Editing an antibody against the MunI regulatory protein

The surface this antibody Fv covers on the bacterial MunI regulatory protein is largely helical, formed by one stretch near the N-terminus and another near the C-terminus. All structures and binding outcomes here are computed, not measured.

Target sequence: MPKASVKTIFGTALRSLREERGYSQEHLAERAGLHRNYVGGVERGERNIALENIVKLAQALSVRAKDLFDALP

Starting antibody: VH: QVQLVQSGAEVKKPGASVKVSCKAFGYTFTTLAIHWVRQAPGQGLEWVGWINLYNGKAKYAQKFQGRVTMTRDTSISTAYMELSRLRSDDTAVYYCARRDENSIAFAFAVWGQGTMVTVSS VL: DIQMTQSPSSVSASVGDRVTIACRASQDILTLLNWYQQRPGKAPQLLIYAASKLESGVPSRFSGSGSGTDFTLTINSLQPEDFATYYCQQFFNYPRTFGGGTKLEIK

The two are predicted to dock like this:
Amino acid sequence: MPKASVKTIFGTALRSLREERGYSQEHLAERAGLHRNYVGGVERGERNIALENIVKLAQALSVRAKDLFDALP
Amino acid sequence: QVQLVQSGAEVKKPGASVKVSCKAFGYTFTTLAIHWVRQAPGQGLEWVGWINLYNGKAKYAQKFQGRVTMTRDTSISTAYMELSRLRSDDTAVYYCARRDENSIAFAFAVWGQGTMVTVSS
Amino acid sequence: DIQMTQSPSSVSASVGDRVTIACRASQDILTLLNWYQQRPGKAPQLLIYAASKLESGVPSRFSGSGSGTDFTLTINSLQPEDFATYYCQQFFNYPRTFGGGTKLEIK
């Protein structure tokens, strides 16, 4: 498996959860205190997301931070 | 205890419509989607579409676009799938399904019991 | 749409046997693949998610492996309750698509 695929797996899972919550990327970014372009980049697997931002996203999505890792190897 | 309970079996003639219901028990209704999956007799599983229960927005597989409508009634925790202009090859068991609220694996962990829709002349 | 191809379409086996079922995706889906078991007359039940992770309550004789386009479900030491149809399903994108199924029958 290519190394870049970890970021893509995380981003795909994040996008699916955001969509199920009914949030736009902008709305999720607002709730998490992040920029919309950052959220978009994470979802596309283009960014190596920082630990603090994982926690912010989990809180904004009302899940535990560990739940964002369920799809990762 | 999470459950999805569906309406009973339907027998329809070609050209008619059918509306199947799926009532959710044991969780907060609005934070997850309901997916619909069908299975023709002796055949595999086919995804029909999904509806976001919070905003009512739906997405359908291309094959069903124009014939399927998914709705929900948040006051009674119920999702609906309506399929119009029925053909004999629409005969199938129709399932509603959703993921576990506490997992983001996006697998269908919770399934309704299925609703048999038979289309025959 | 991502096409999911399962093989074999059916397999006959005995209690105690080891069975391997294959699933191939038409494009790279990373590890975003699930496996379901469906007993006759019942709704499908989730067995494995994200290629290799067992759903809660699923016996350890079930295992999944693979990534990219090629995936396998393995059942070690078959039990009578394992005679069912098995489906793979990708969750990489929409529409969600399933394999054609593998029917596991008692020999």

HC and LC mark the antibody's heavy and light chains, each numbered sequentially. Every round makes one edit to the incumbent, the best design so far, and only an edit that improves on it is carried forward.

Round 1. Problem: What does HC Ala33Lys do in CDR-H1? Solution: It ranks worse. Alanine only grazes target Glu20, and with lysine the antibody has no reliable predicted placement. A positive charge might seem to suit a nearby glutamate, but the long side chain probably fits poorly.

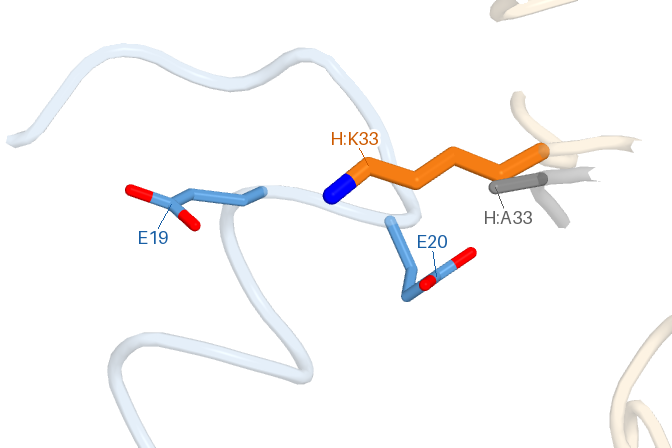
HC Ala33Lys beside target Glu19 and Glu20, with the old side chain gray, the new one orange and target residues blue. The close-ups each come from a single predicted structure, whose polar contacts are dashed; the discussion ignores those that don't recur across predictions.

Round 2. Problem: How does HC Asn55Thr fare in CDR-H2? Solution: It ranks about level with the incumbent, which stays. Both small polar residues merely brush target Gly22. Elsewhere, LC Lys53 stops resting against target Asp70, at no evident cost.

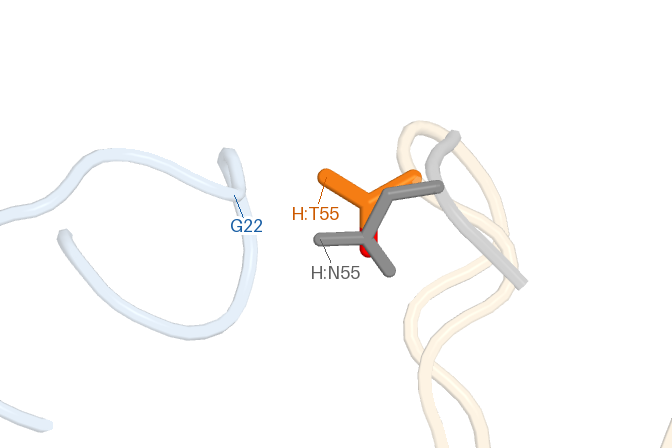
HC Asn55Thr near target Gly22.

Round 3. Problem: What follows from HC Thr31Ser, which removes a methyl group in CDR-H1? Solution: The prediction is essentially unchanged, and threonine stays. Its backbone hydrogen bond to target Arg21 gives way to a faint contact, suggesting that this bond contributes little.

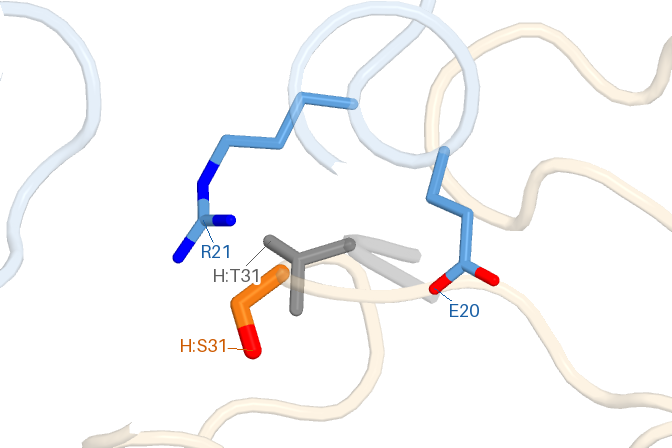
HC Thr31Ser with target Glu20 and Arg21.

Round 4. Problem: How does HC Asn102Glu in CDR-H3 compare? Solution: It underperforms in silico. Asparagine lies just within reach of target Arg64 and Asp67, whereas the glutamate variant yields no dependable complex. Repulsion from the aspartate may outweigh attraction to the arginine.

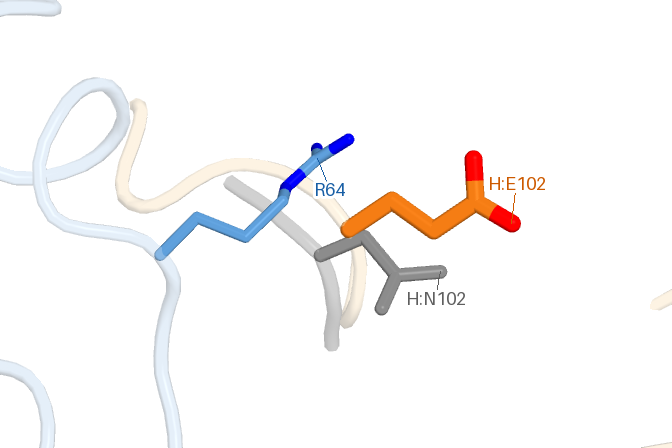
HC Asn102Glu near target Arg64.

Round 5. Problem: What is the effect of LC Lys53Phe in CDR-L2? Solution: It is expected to reduce affinity. Lysine lies against target Asp70 and hydrogen-bonds to the target backbone at Asp70 and Leu72. A phenyl ring cannot donate those bonds, which may explain why the variant's placement is uncertain.

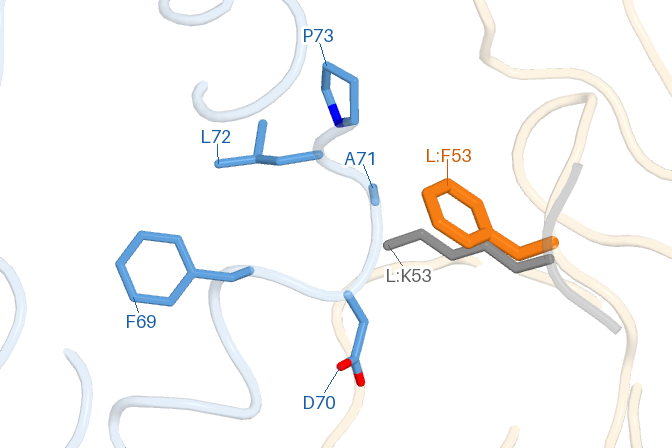
LC Lys53Phe beside target residues Phe69 through Pro73.

Round 6. Problem: Where does HC Phe106Ser in CDR-H3 rank? Solution: It comes out far ahead in the prediction and becomes the incumbent. Phenylalanine presses against target Ser16, Leu17 and Glu20, while serine only skims Ser16 and Glu20. Its neighbours gain, however: HC His35 hydrogen-bonds to target Glu20, the HC Glu101 backbone bonds to target Arg21, and HC Arg99 settles against target Leu17, clear of the like charge on Arg21. Although HC Ile104 loses contact with target Asp67, removing the ring seems to let the polar groups fit better.

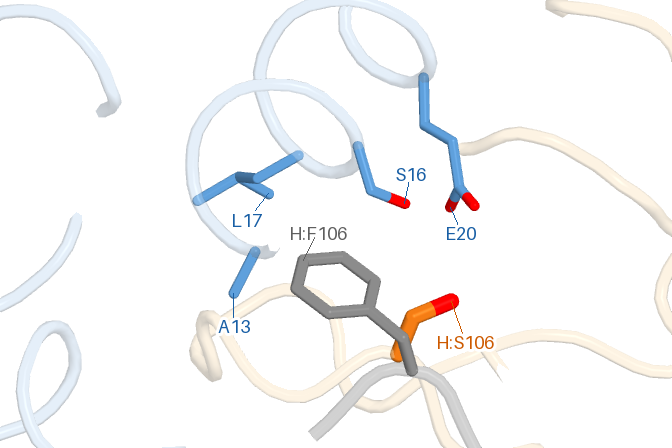
HC Phe106Ser with target Ala13, Ser16, Leu17 and Glu20.

Round 7. Problem: What happens with HC Arg99Leu in CDR-H3? Solution: It is far inferior by the score. Arginine lies along target Leu17 and forms a salt bridge with target Glu20. Leucine touches that glutamate but cannot balance its charge, the likely cause of the drop. HC Ala33, Ser103 and Ile104 also lose packing contacts.

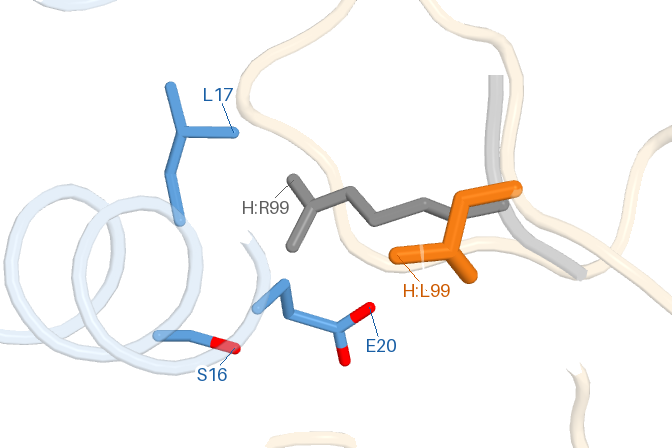
HC Arg99Leu with target Ser16, Leu17 and Glu20.

Round 8. Problem: How does HC Ala33Asn fare? Solution: It comes out behind in the prediction. In the incumbent, alanine sits against target Glu20. Asparagine keeps that contact and adds a hydrogen bond to the glutamate's backbone, but HC His35 loses its own bond to that residue, and HC Arg99 leaves target Leu17 and nears the positive target Arg21. The new bond apparently fails to repay this disturbance.

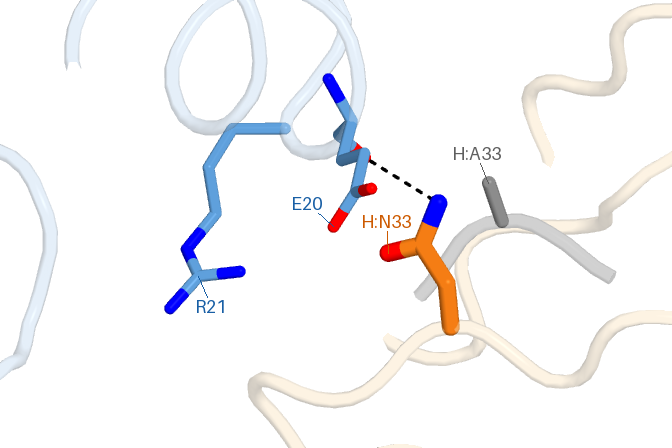
HC Ala33Asn beside target Glu20 and Arg21.

Round 9. Problem: What does HC Asn52Glu do in CDR-H2? Solution: It ranks better and joins HC Ser106 in the incumbent. A hydrogen bond to the backbone of target Glu20 is exchanged for packing against target Glu20 and Gly22. Meanwhile, LC Tyr94 loses its hydrogen bond to target Glu20, and HC Ile104 its contact with target Phe10. These contacts do not readily explain the gain.

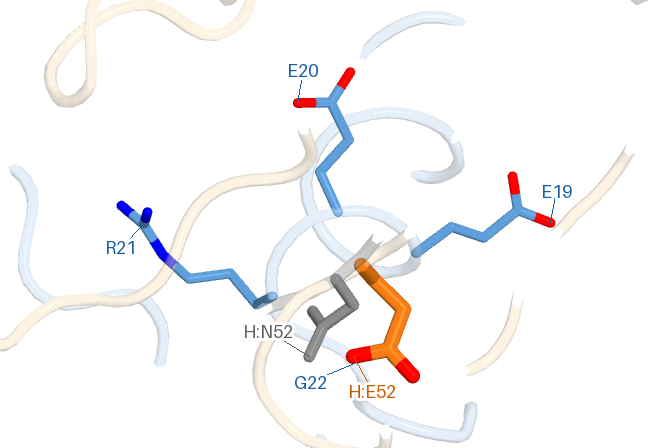
HC Asn52Glu with target residues Glu19 through Gly22.

Round 10. Problem: How does HC Ile104His in CDR-H3 compare? Solution: It underperforms heavily in silico. Isoleucine nestles among target Ala13, Leu14, Leu17, Leu68, Asp70 and Ala71, and shares a backbone-to-backbone hydrogen bond with target Asp67. Histidine gives no convincing complex, probably because a flat, polar ring is ill suited to this mostly hydrophobic pocket.

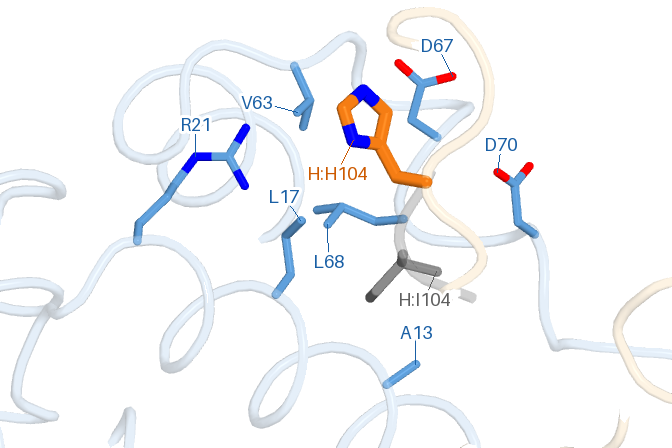
HC Ile104His among target residues including Ala13, Leu17, Asp67 and Leu68.

Round 11. Problem: What follows from HC Tyr54Trp in CDR-H2? Solution: It ranks far worse. Tyrosine makes only glancing contact with target Arg21, Gly22 and His27, yet tryptophan leaves the binding geometry unresolved. The site may depend on tyrosine's particular shape or its hydroxyl.

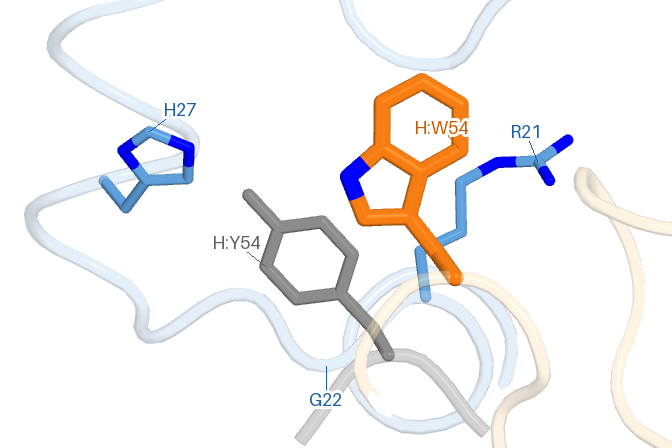
HC Tyr54Trp near target Arg21, Gly22 and His27.

Round 12. Problem: What about a smaller residue there, HC Tyr54Asn? Solution: It is expected to reduce affinity greatly. Asparagine keeps no consistent contact with the target. HC Asn55 loses a hydrogen bond to the backbone of target Gly22, HC Lys59 a salt bridge with target Glu19, and HC Arg99 a hydrogen bond to target Ser16. New packing by HC Glu52, HC Ile104 and LC Phe92 does not compensate. Tyrosine may help position the surrounding interface.

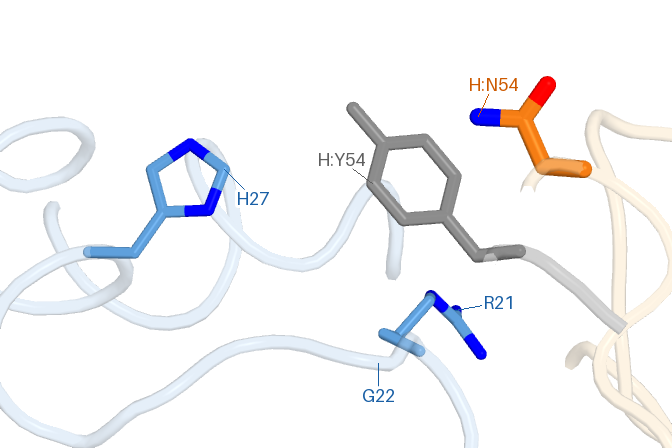
HC Tyr54Asn near target Arg21, Gly22 and His27.

Round 13. Problem: Where does HC Ala33Gly rank? Solution: It falls far behind in the prediction. The methyl group resting on target Glu20 is gone, and the antibody cannot be placed with confidence. Together with the lysine and asparagine results, this suggests a space sized for alanine, and glycine may also loosen the loop.

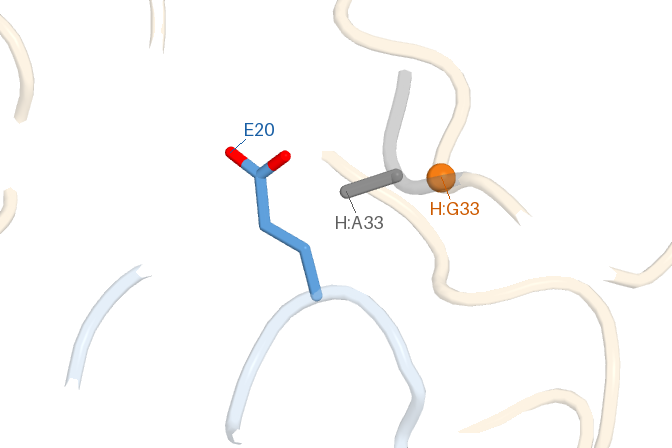
HC Ala33Gly beside target Glu20.

Round 14. Problem: What is the effect of LC Tyr94His in CDR-L3? Solution: By the score, it is much inferior. Tyrosine lightly touches target Ser16, Glu19 and Glu20, and histidine only Glu19. HC Glu52 and Asn55 lose their contacts with target Gly22, HC Lys59 loses its salt bridge, and HC Arg99 approaches target Arg21. These shifts seem to outweigh a new hydrogen bond from HC Ser106 to target Glu20 and extra packing by HC Ile104.

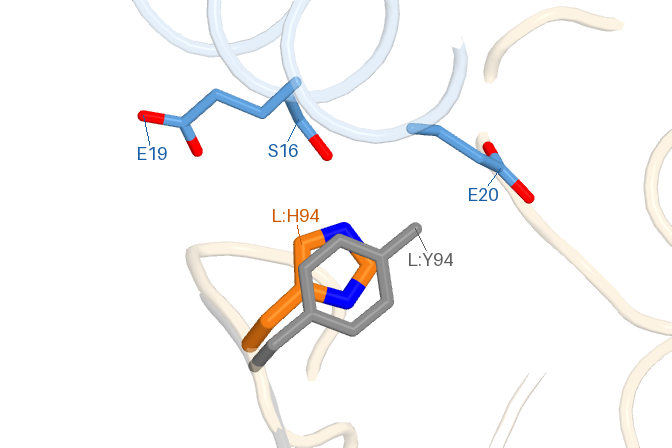
LC Tyr94His with target Ser16, Glu19 and Glu20, the old binder overlaid on the new pose.

Round 15. Problem: How does HC Ile104Ser fare? Solution: It ranks far worse. Serine is small and polar, and no trustworthy complex emerges. It presumably leaves unfilled the pocket that isoleucine occupies between target Leu14, Leu17 and Leu68. As with histidine, the missing ingredient appears to be aliphatic bulk.

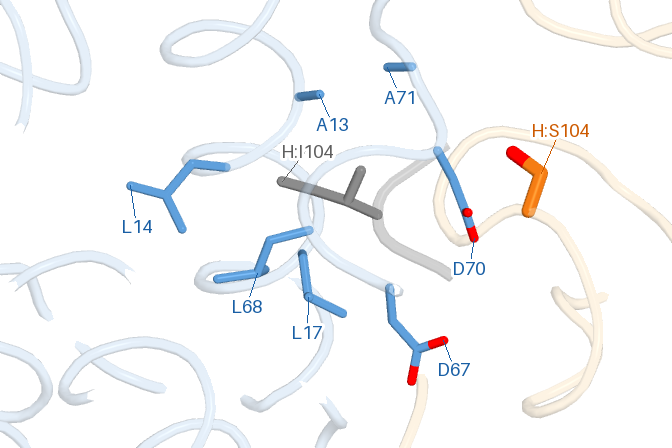
HC Ile104Ser near target Ala13, Leu14, Leu17 and Leu68, the variant overlaid on the earlier design's pose.

Round 16. Problem: What happens with HC Ser103Pro in CDR-H3? Solution: A large reduction in affinity is expected. Serine touches target Asp70 and hydrogen-bonds to it, while the proline variant finds no well-defined position. Proline has no hydrogen-bond donor and restricts the backbone, which could also displace the adjacent HC Ile104.

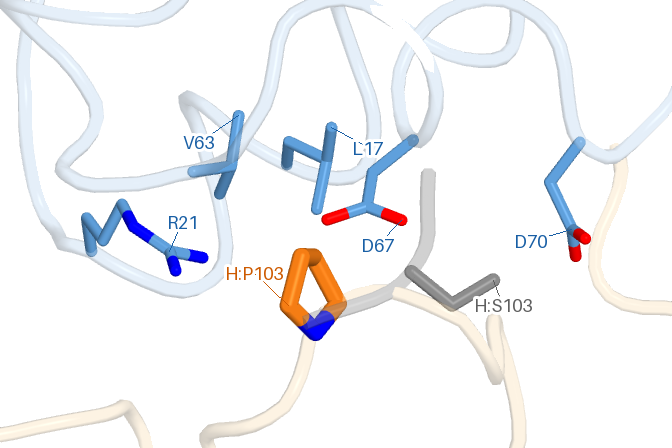
HC Ser103Pro with target residues including Asp67 and Asp70.

Round 17. Problem: What does the charge reversal HC Asp100Arg do in CDR-H3? Solution: It outperforms the incumbent in silico and is kept. Aspartate has no lasting contact with the target, whereas arginine forms a salt bridge with target Asp70. HC Ile104 also regains target Phe10. Greater reach and a complementary charge probably account for the gain.

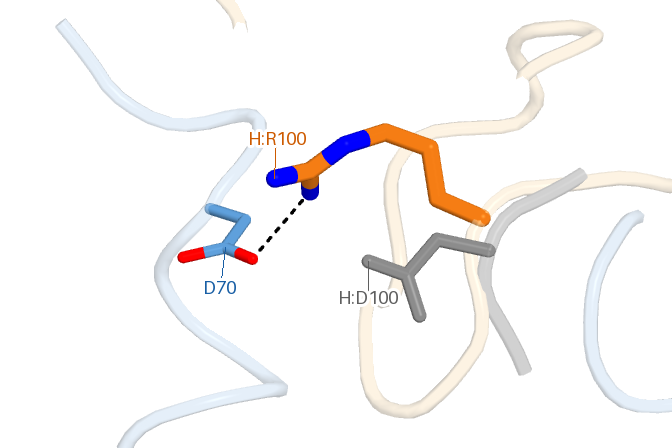
HC Asp100Arg beside target Asp70.

Round 18. Problem: How does HC Ala33Tyr compare? Solution: It comes out far behind in the prediction. Alanine fits against target Glu20, but tyrosine gives no reliable arrangement. The ring is probably too large for a site where both bigger and smaller replacements rank worse.

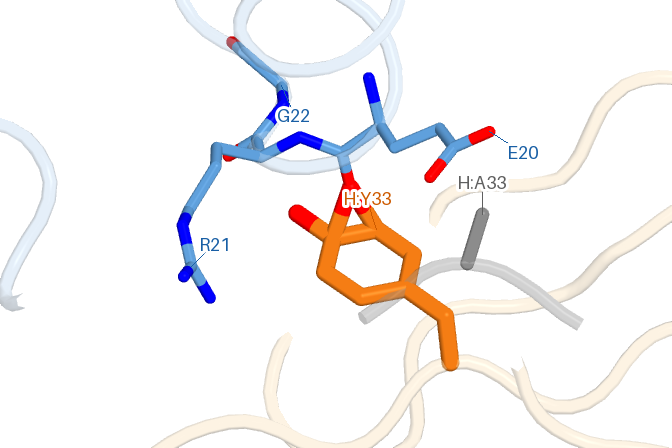
HC Ala33Tyr beside target Glu20, Arg21 and Gly22.

The best design overall carries HC Phe106Ser, HC Asn52Glu and HC Asp100Arg. It ranks far better than the start, and its interface is predicted with confidence.

Final antibody: VH: QVQLVQSGAEVKKPGASVKVSCKAFGYTFTTLAIHWVRQAPGQGLEWVGWIELYNGKAKYAQKFQGRVTMTRDTSISTAYMELSRLRSDDTAVYYCARRRENSIASAFAVWGQGTMVTVSS VL: DIQMTQSPSSVSASVGDRVTIACRASQDILTLLNWYQQRPGKAPQLLIYAASKLESGVPSRFSGSGSGTDFTLTINSLQPEDFATYYCQQFFNYPRTFGGGTKLEIK

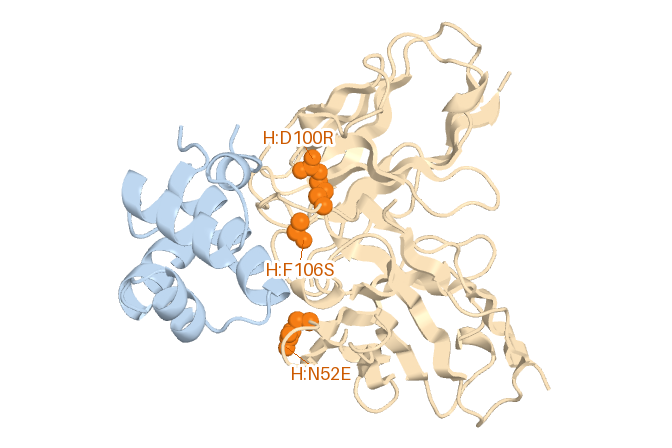
The final complex, with the target pale blue, the antibody pale orange and the side chains that differ from the start as orange spheres.

Against this target, the predictions favor an aliphatic anchor with polar support on either side. The anchor is HC Ile104, in the pocket lined by target Phe10, Ala13, Leu14 and Leu68. Around target Glu20, they favor a positive HC Arg99, a snug HC Ala33 and a small HC Ser106, which joins HC His35 in hydrogen-bonding to that glutamate in the final model. Around target Asp70, they favor positive charges and hydrogen-bond donors: HC Arg100, HC Ser103 and LC Lys53. Glutamate is preferred to asparagine at HC position 52, while HC positions 31 and 55 tolerate the small polar swaps tried.

The predictions argue against crowding target Glu20, removing its charged partner, making the anchor polar, placing an acid at HC position 102 or stripping donors from around target Asp70. They also favor keeping HC Tyr54 and LC Tyr94, whose light contacts understate their modelled importance.